Our target is an oxidoreductase molybdopterin-binding domain-containing protein from Actinomycetes: MRHPATVRLHGHLDRPAELTVGQLRDLPSHRVEVTFDCRTEGEQRHGYEGPTLWDVLCAAGPRVDLAARKPRLKFLLAVTGSDGHRAVVSWAEIDPDFGGQRILLATSMDGAPLDESGPQLVVPADHCGARYVSGVTAVWLGPVPGPEPAGAEAVGAEAVGAEGVASGRVPTGPPAAEPAGAARR

We start from this 63-residue minibinder: QYTARRFRRQRRRLLRRLRRMRRSGNANTPASRFLLNAFRNFLREYGAEDEEEAEEALRALLD

The site combines hydrophobic target residues, including Leu19, Leu27, Pro28 and Ala59, with charged ones such as Arg15 and Asp26. The binder's first helix follows the stretch from Gly22 to Ser29, while its second reaches across to Arg15 and Ala59. All the structures and binding effects we discuss are computed, not measured. Each design alters the best binder so far, which we call the template.

We begin with R13F and R17M. The binder's Arg13 hydrogen-bonds to the backbone of target Arg25, while its Arg17 bonds to the Gly22 backbone, touches Gln23 and forms a salt bridge with Asp26. Against the template, the predicted advantage goes to the template, by far. The variant cannot be placed reliably, plausibly because neither hydrophobic replacement can supply those polar interactions.

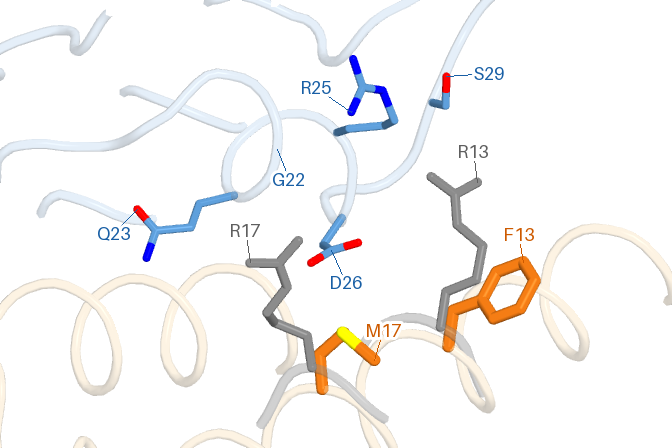
R13F and R17M laid onto the earlier pose near target Gly22, Arg25 and Asp26, with old side chains gray, new ones orange and target residues blue. Here and below, any dashes link polar atoms that lie close in one sampled model; the text follows the consensus of the predictions, so the two can differ.

Next is L14M, where the binder's leucine rests against target Asp26. Scored against the target, this variant shows a predicted gain in affinity and becomes the template. Met14 only grazes Asp26, and binder Arg17 loses its contact with Gln23, so the contacts do not explain the gain.

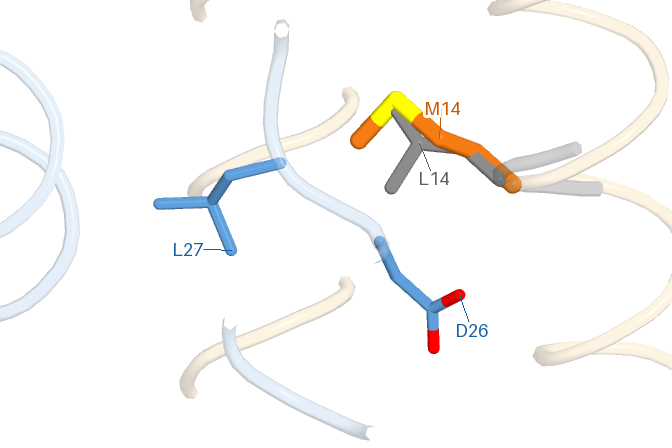
L14M beside target Asp26 and Leu27.

Now take A38N with E45I. In the second helix, Ala38 sits against target Leu27, and Glu45 lies near the like charge of target Asp55. As far as predicted binding goes, the pair is strongly detrimental. No dependable pose emerges. Pushing a larger, polar side chain against leucine may outweigh any relief of repulsion, though either substitution could be responsible.

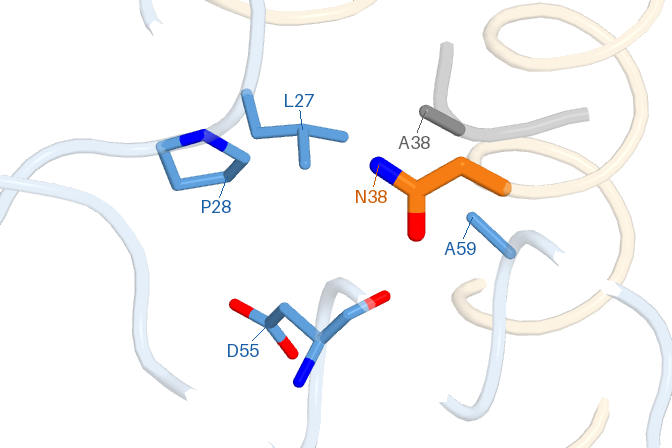
A38N among target Leu27, Pro28, Asp55 and Ala59.

We turn to Q10L and P30M. The binder's Gln10 hydrogen-bonds to the backbone of target Asp26 and touches Pro28, while its Pro30 meets Ala17. The modelled comparison heavily favors the template, and the variant's position is uncertain. Leucine cannot make that hydrogen bond, and removing proline may alter the start of the second helix.

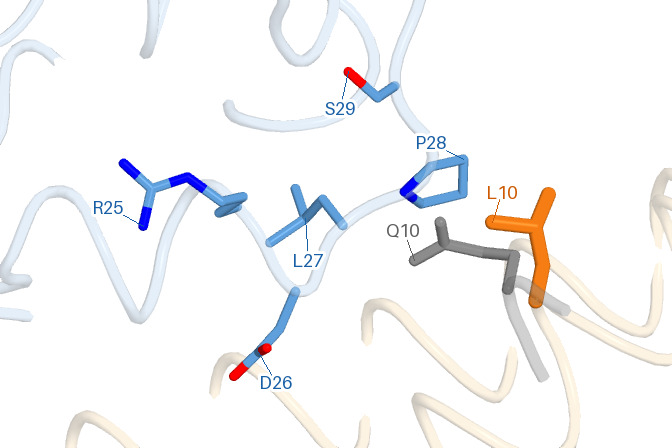
Q10L beside the target stretch from Arg25 to Ser29.

P30F and N37W replace that same proline and the binder's Asn37, which touches target Arg15 and Ala59 and bonds to the backbone of Cys58 and Ala59. We see a large predicted loss in affinity, with no trustworthy placement. The bulky rings may simply lack room.

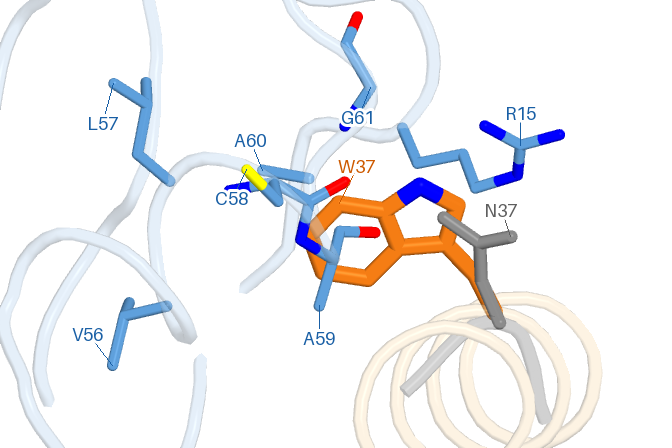
N37W laid onto the earlier pose near target Arg15, Cys58 and Ala59.

N37H revisits that asparagine, together with R6Y, whose arginine only brushes target Ser29. For binding, the combination is predicted to be neutral. Tyr6 bonds to the Ser29 backbone, His37 bonds to Arg15 instead of Cys58 and Ala59, and binder Tyr2 gains a hydrogen bond and packing with His30. These exchanges may cancel, and we keep the template.

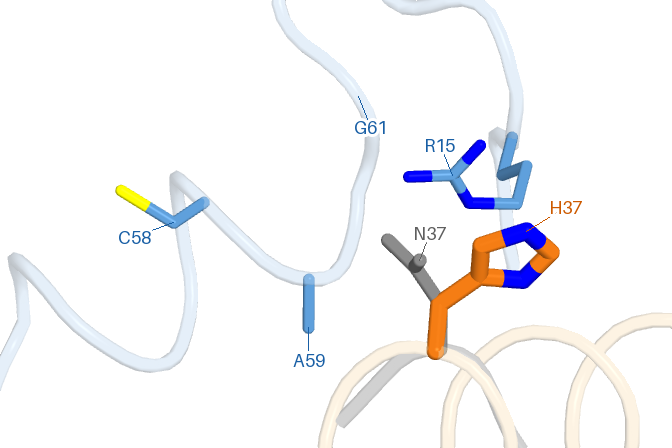
N37H near target Arg15, Cys58 and Ala59.

Then comes N37A, paired with A31F. The binder's Ala31 hardly reaches target Glu18, Leu19 and Gln23, while Asn37 still has its backbone bonds. Here the computed advantage goes to the variant, our new template. Phe31 lies against Leu19, Gln23 and Asp26, and Ala37 still touches Arg15 and Ala59. Binder Tyr2 gains contact with His30, while binder Pro30 and Ala38 slip away from Ala17 and Leu27. The ring probably fills spare space, although we cannot divide the credit. The asparagine's bonds appear dispensable.

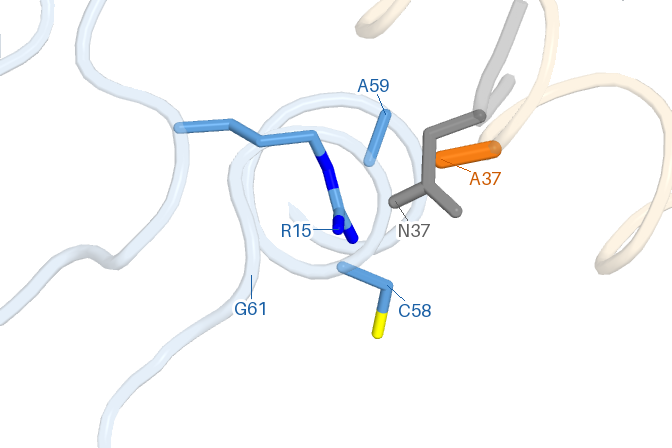
N37A near target Arg15, Cys58 and Ala59.

Consider Q10L with N41S. In this template, Gln10 simply rests on target Pro28, and Asn41 skims Cys58 and Ala59. Predicted affinity drops sharply, and the pose is unreliable. These modest contacts offer little explanation. Both designs containing Leu10 fare badly, which casts suspicion on it without isolating it.

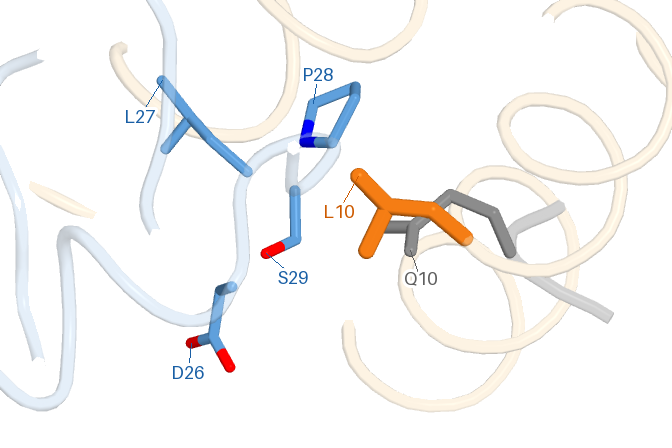
Q10L laid onto the earlier pose near target Asp26, Leu27, Pro28 and Ser29.

At the binder's tip, Q1D replaces a glutamine that hydrogen-bonds to target Arg102. The effect on binding is predicted to be neutral. Asp1 finds no lasting partner despite its complementary charge, suggesting that this end contributes little. The template stays.

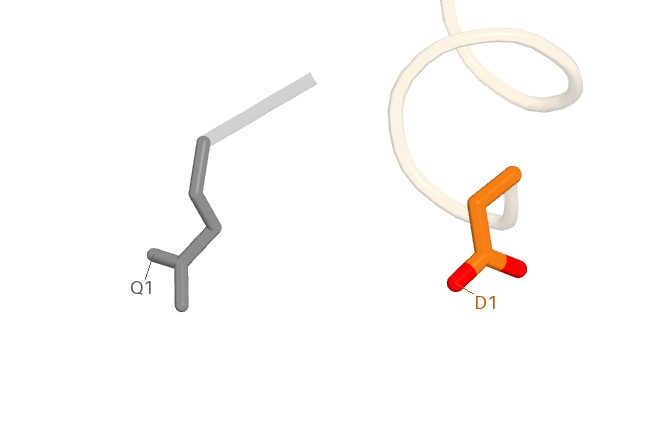
Q1D with the old binder laid onto the new pose and no target residue close enough to draw.

F31I and A38M change the binder's ring against target Leu19, Gln23 and Asp26, and the alanine that now just grazes Leu27 and Ala59. In the prediction, the template comes out far ahead, and the variant has no dependable placement. Isoleucine may not cover the ring's patch, or methionine may crowd a spot where asparagine also accompanied a large loss.

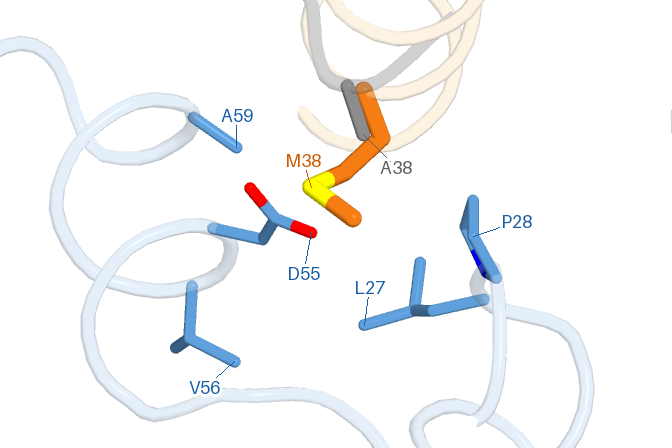
A38M among target Leu27, Pro28, Val56 and Ala59.

With R6F and Q10N, we replace an arginine now bonded to the backbone of target Ser29 and the glutamine on Pro28. Computed affinity is essentially unchanged, so neither is kept. Phe6 leans on His30, while Asn10 retains Pro28 and bonds to the Ser29 backbone. Binder Tyr2 loses its own Ser29 bond, and binder Phe34 loses Val56, so this looks like an even trade.

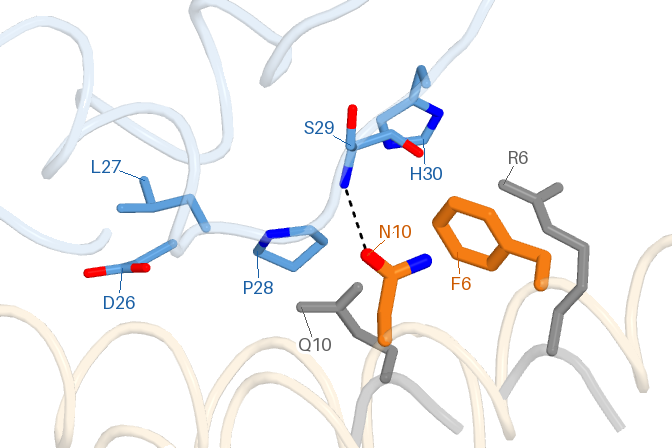
R6F and Q10N along the target stretch from Asp26 to His30.

Q10T changes that glutamine again, alongside F34I. The binder's Phe34 sits among target Leu9, Leu19, Leu27, Val56, Ala59 and Ala60. As far as binding goes, the pair is predicted to be beneficial, and it becomes the template. Thr10 keeps Pro28, while Ile34 keeps Ala59 and Ala60 but trades the leucines and valine for Arg15 and Ala17. Binder Arg13 now touches Asp26 and bonds to its backbone, and binder Pro30 regains Ala17. Smaller side chains may let both helices settle better, but neither substitution is tested alone.

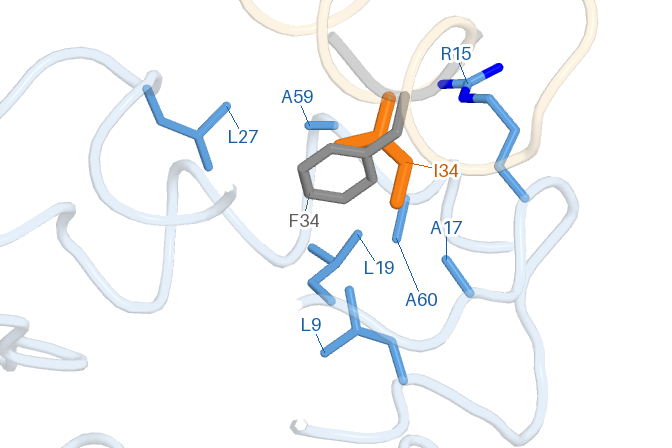
F34I among target Leu9, Arg15, Ala17, Leu19, Leu27, Ala59 and Ala60.

Next, L36T and F39Y alter second-helix residues with no persistent target contact. Against the template, the prediction is a tie. The more polar replacements make no lasting contact either, which probably explains it, and we leave them behind.

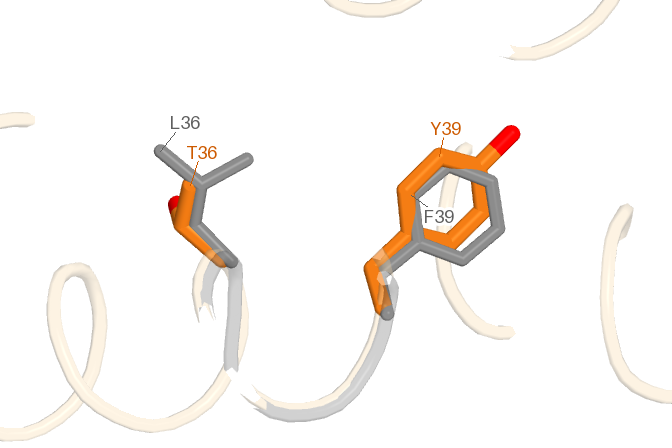
L36T and F39Y, with no target residue close enough to draw.

Q1S returns to the binder's first residue, which now only brushes target Arg102. We find no appreciable change in predicted affinity and keep the template. Ser1 has no steady partner, again suggesting an unimportant tip, although binder Arg13 picks up a bond to the Arg25 backbone.

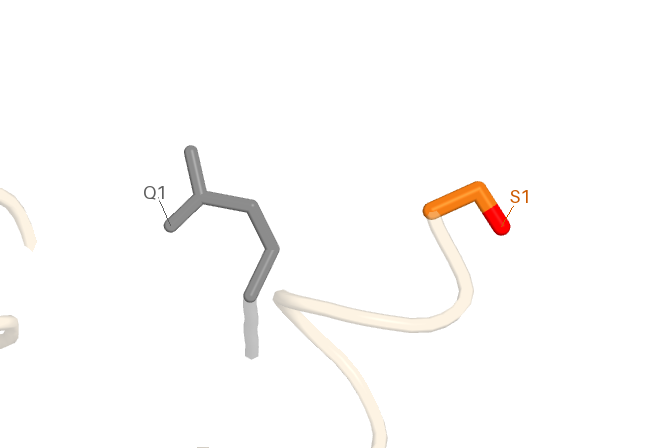
Q1S with the old binder laid onto the new pose and no target residue close enough to draw.

Y2F removes the hydroxyl from a binder tyrosine that touches target His30 and bonds to the Ser29 backbone. For modelled binding, this is neutral and is not adopted. Phe2 keeps His30 but loses the bond, while binder Arg13 again reaches the Arg25 backbone. The hydroxyl seems expendable.

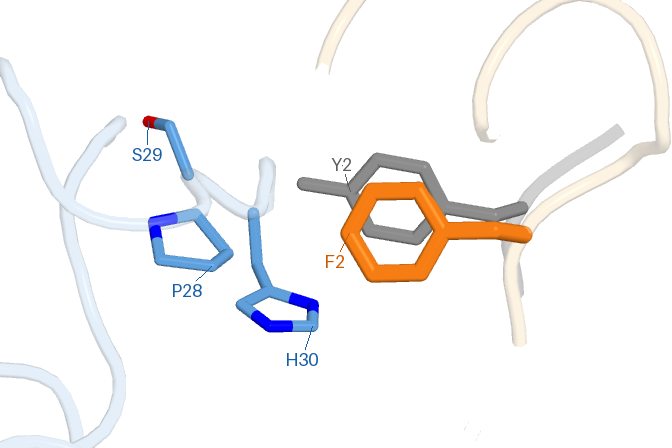
Y2F beside target Pro28, Ser29 and His30.

Our best design therefore carries Q10T, L14M, A31F, F34I and N37A. It is predicted to bind far better than the start, with a confidently modelled interface: QYTARRFRRTRRRMLRRLRRMRRSGNANTPFSRILLAAFRNFLREYGAEDEEEAEEALRALLD

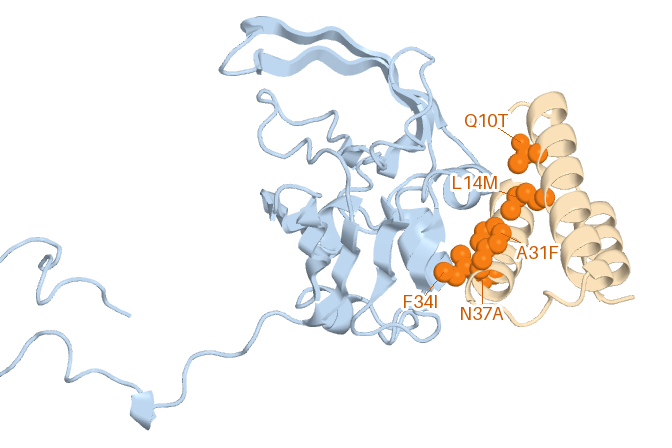
The whole final complex, with the target pale blue, the binder pale orange and side chains that differ from the start as orange spheres.

So what does this target want? On the binder's first helix, the predictions favor arginines at 13 and 17, both ending in salt bridges with target Asp26. They favor a small polar residue at 10 and methionine at 14, which both finish against Pro28, as does binder Phe42. Positions 2 and 6 meet target Ser29 and His30 more flexibly, and positions 1, 36 and 39 tolerate the changes tried.

On the second helix, the predictions favor hydrophobic side chains of the right size: proline at 30 against target Ala17, an aromatic ring at 31 over Leu19, Gln23 and Asp26, isoleucine at 34 between Arg15 and Ala59, and alanines at 37 and 38. They argue against making both arginines hydrophobic, putting leucine at 10, replacing Pro30 with something bulky, placing tryptophan at 37 or enlarging Ala38. Each warning comes from paired substitutions, so the blame on any single residue remains an inference.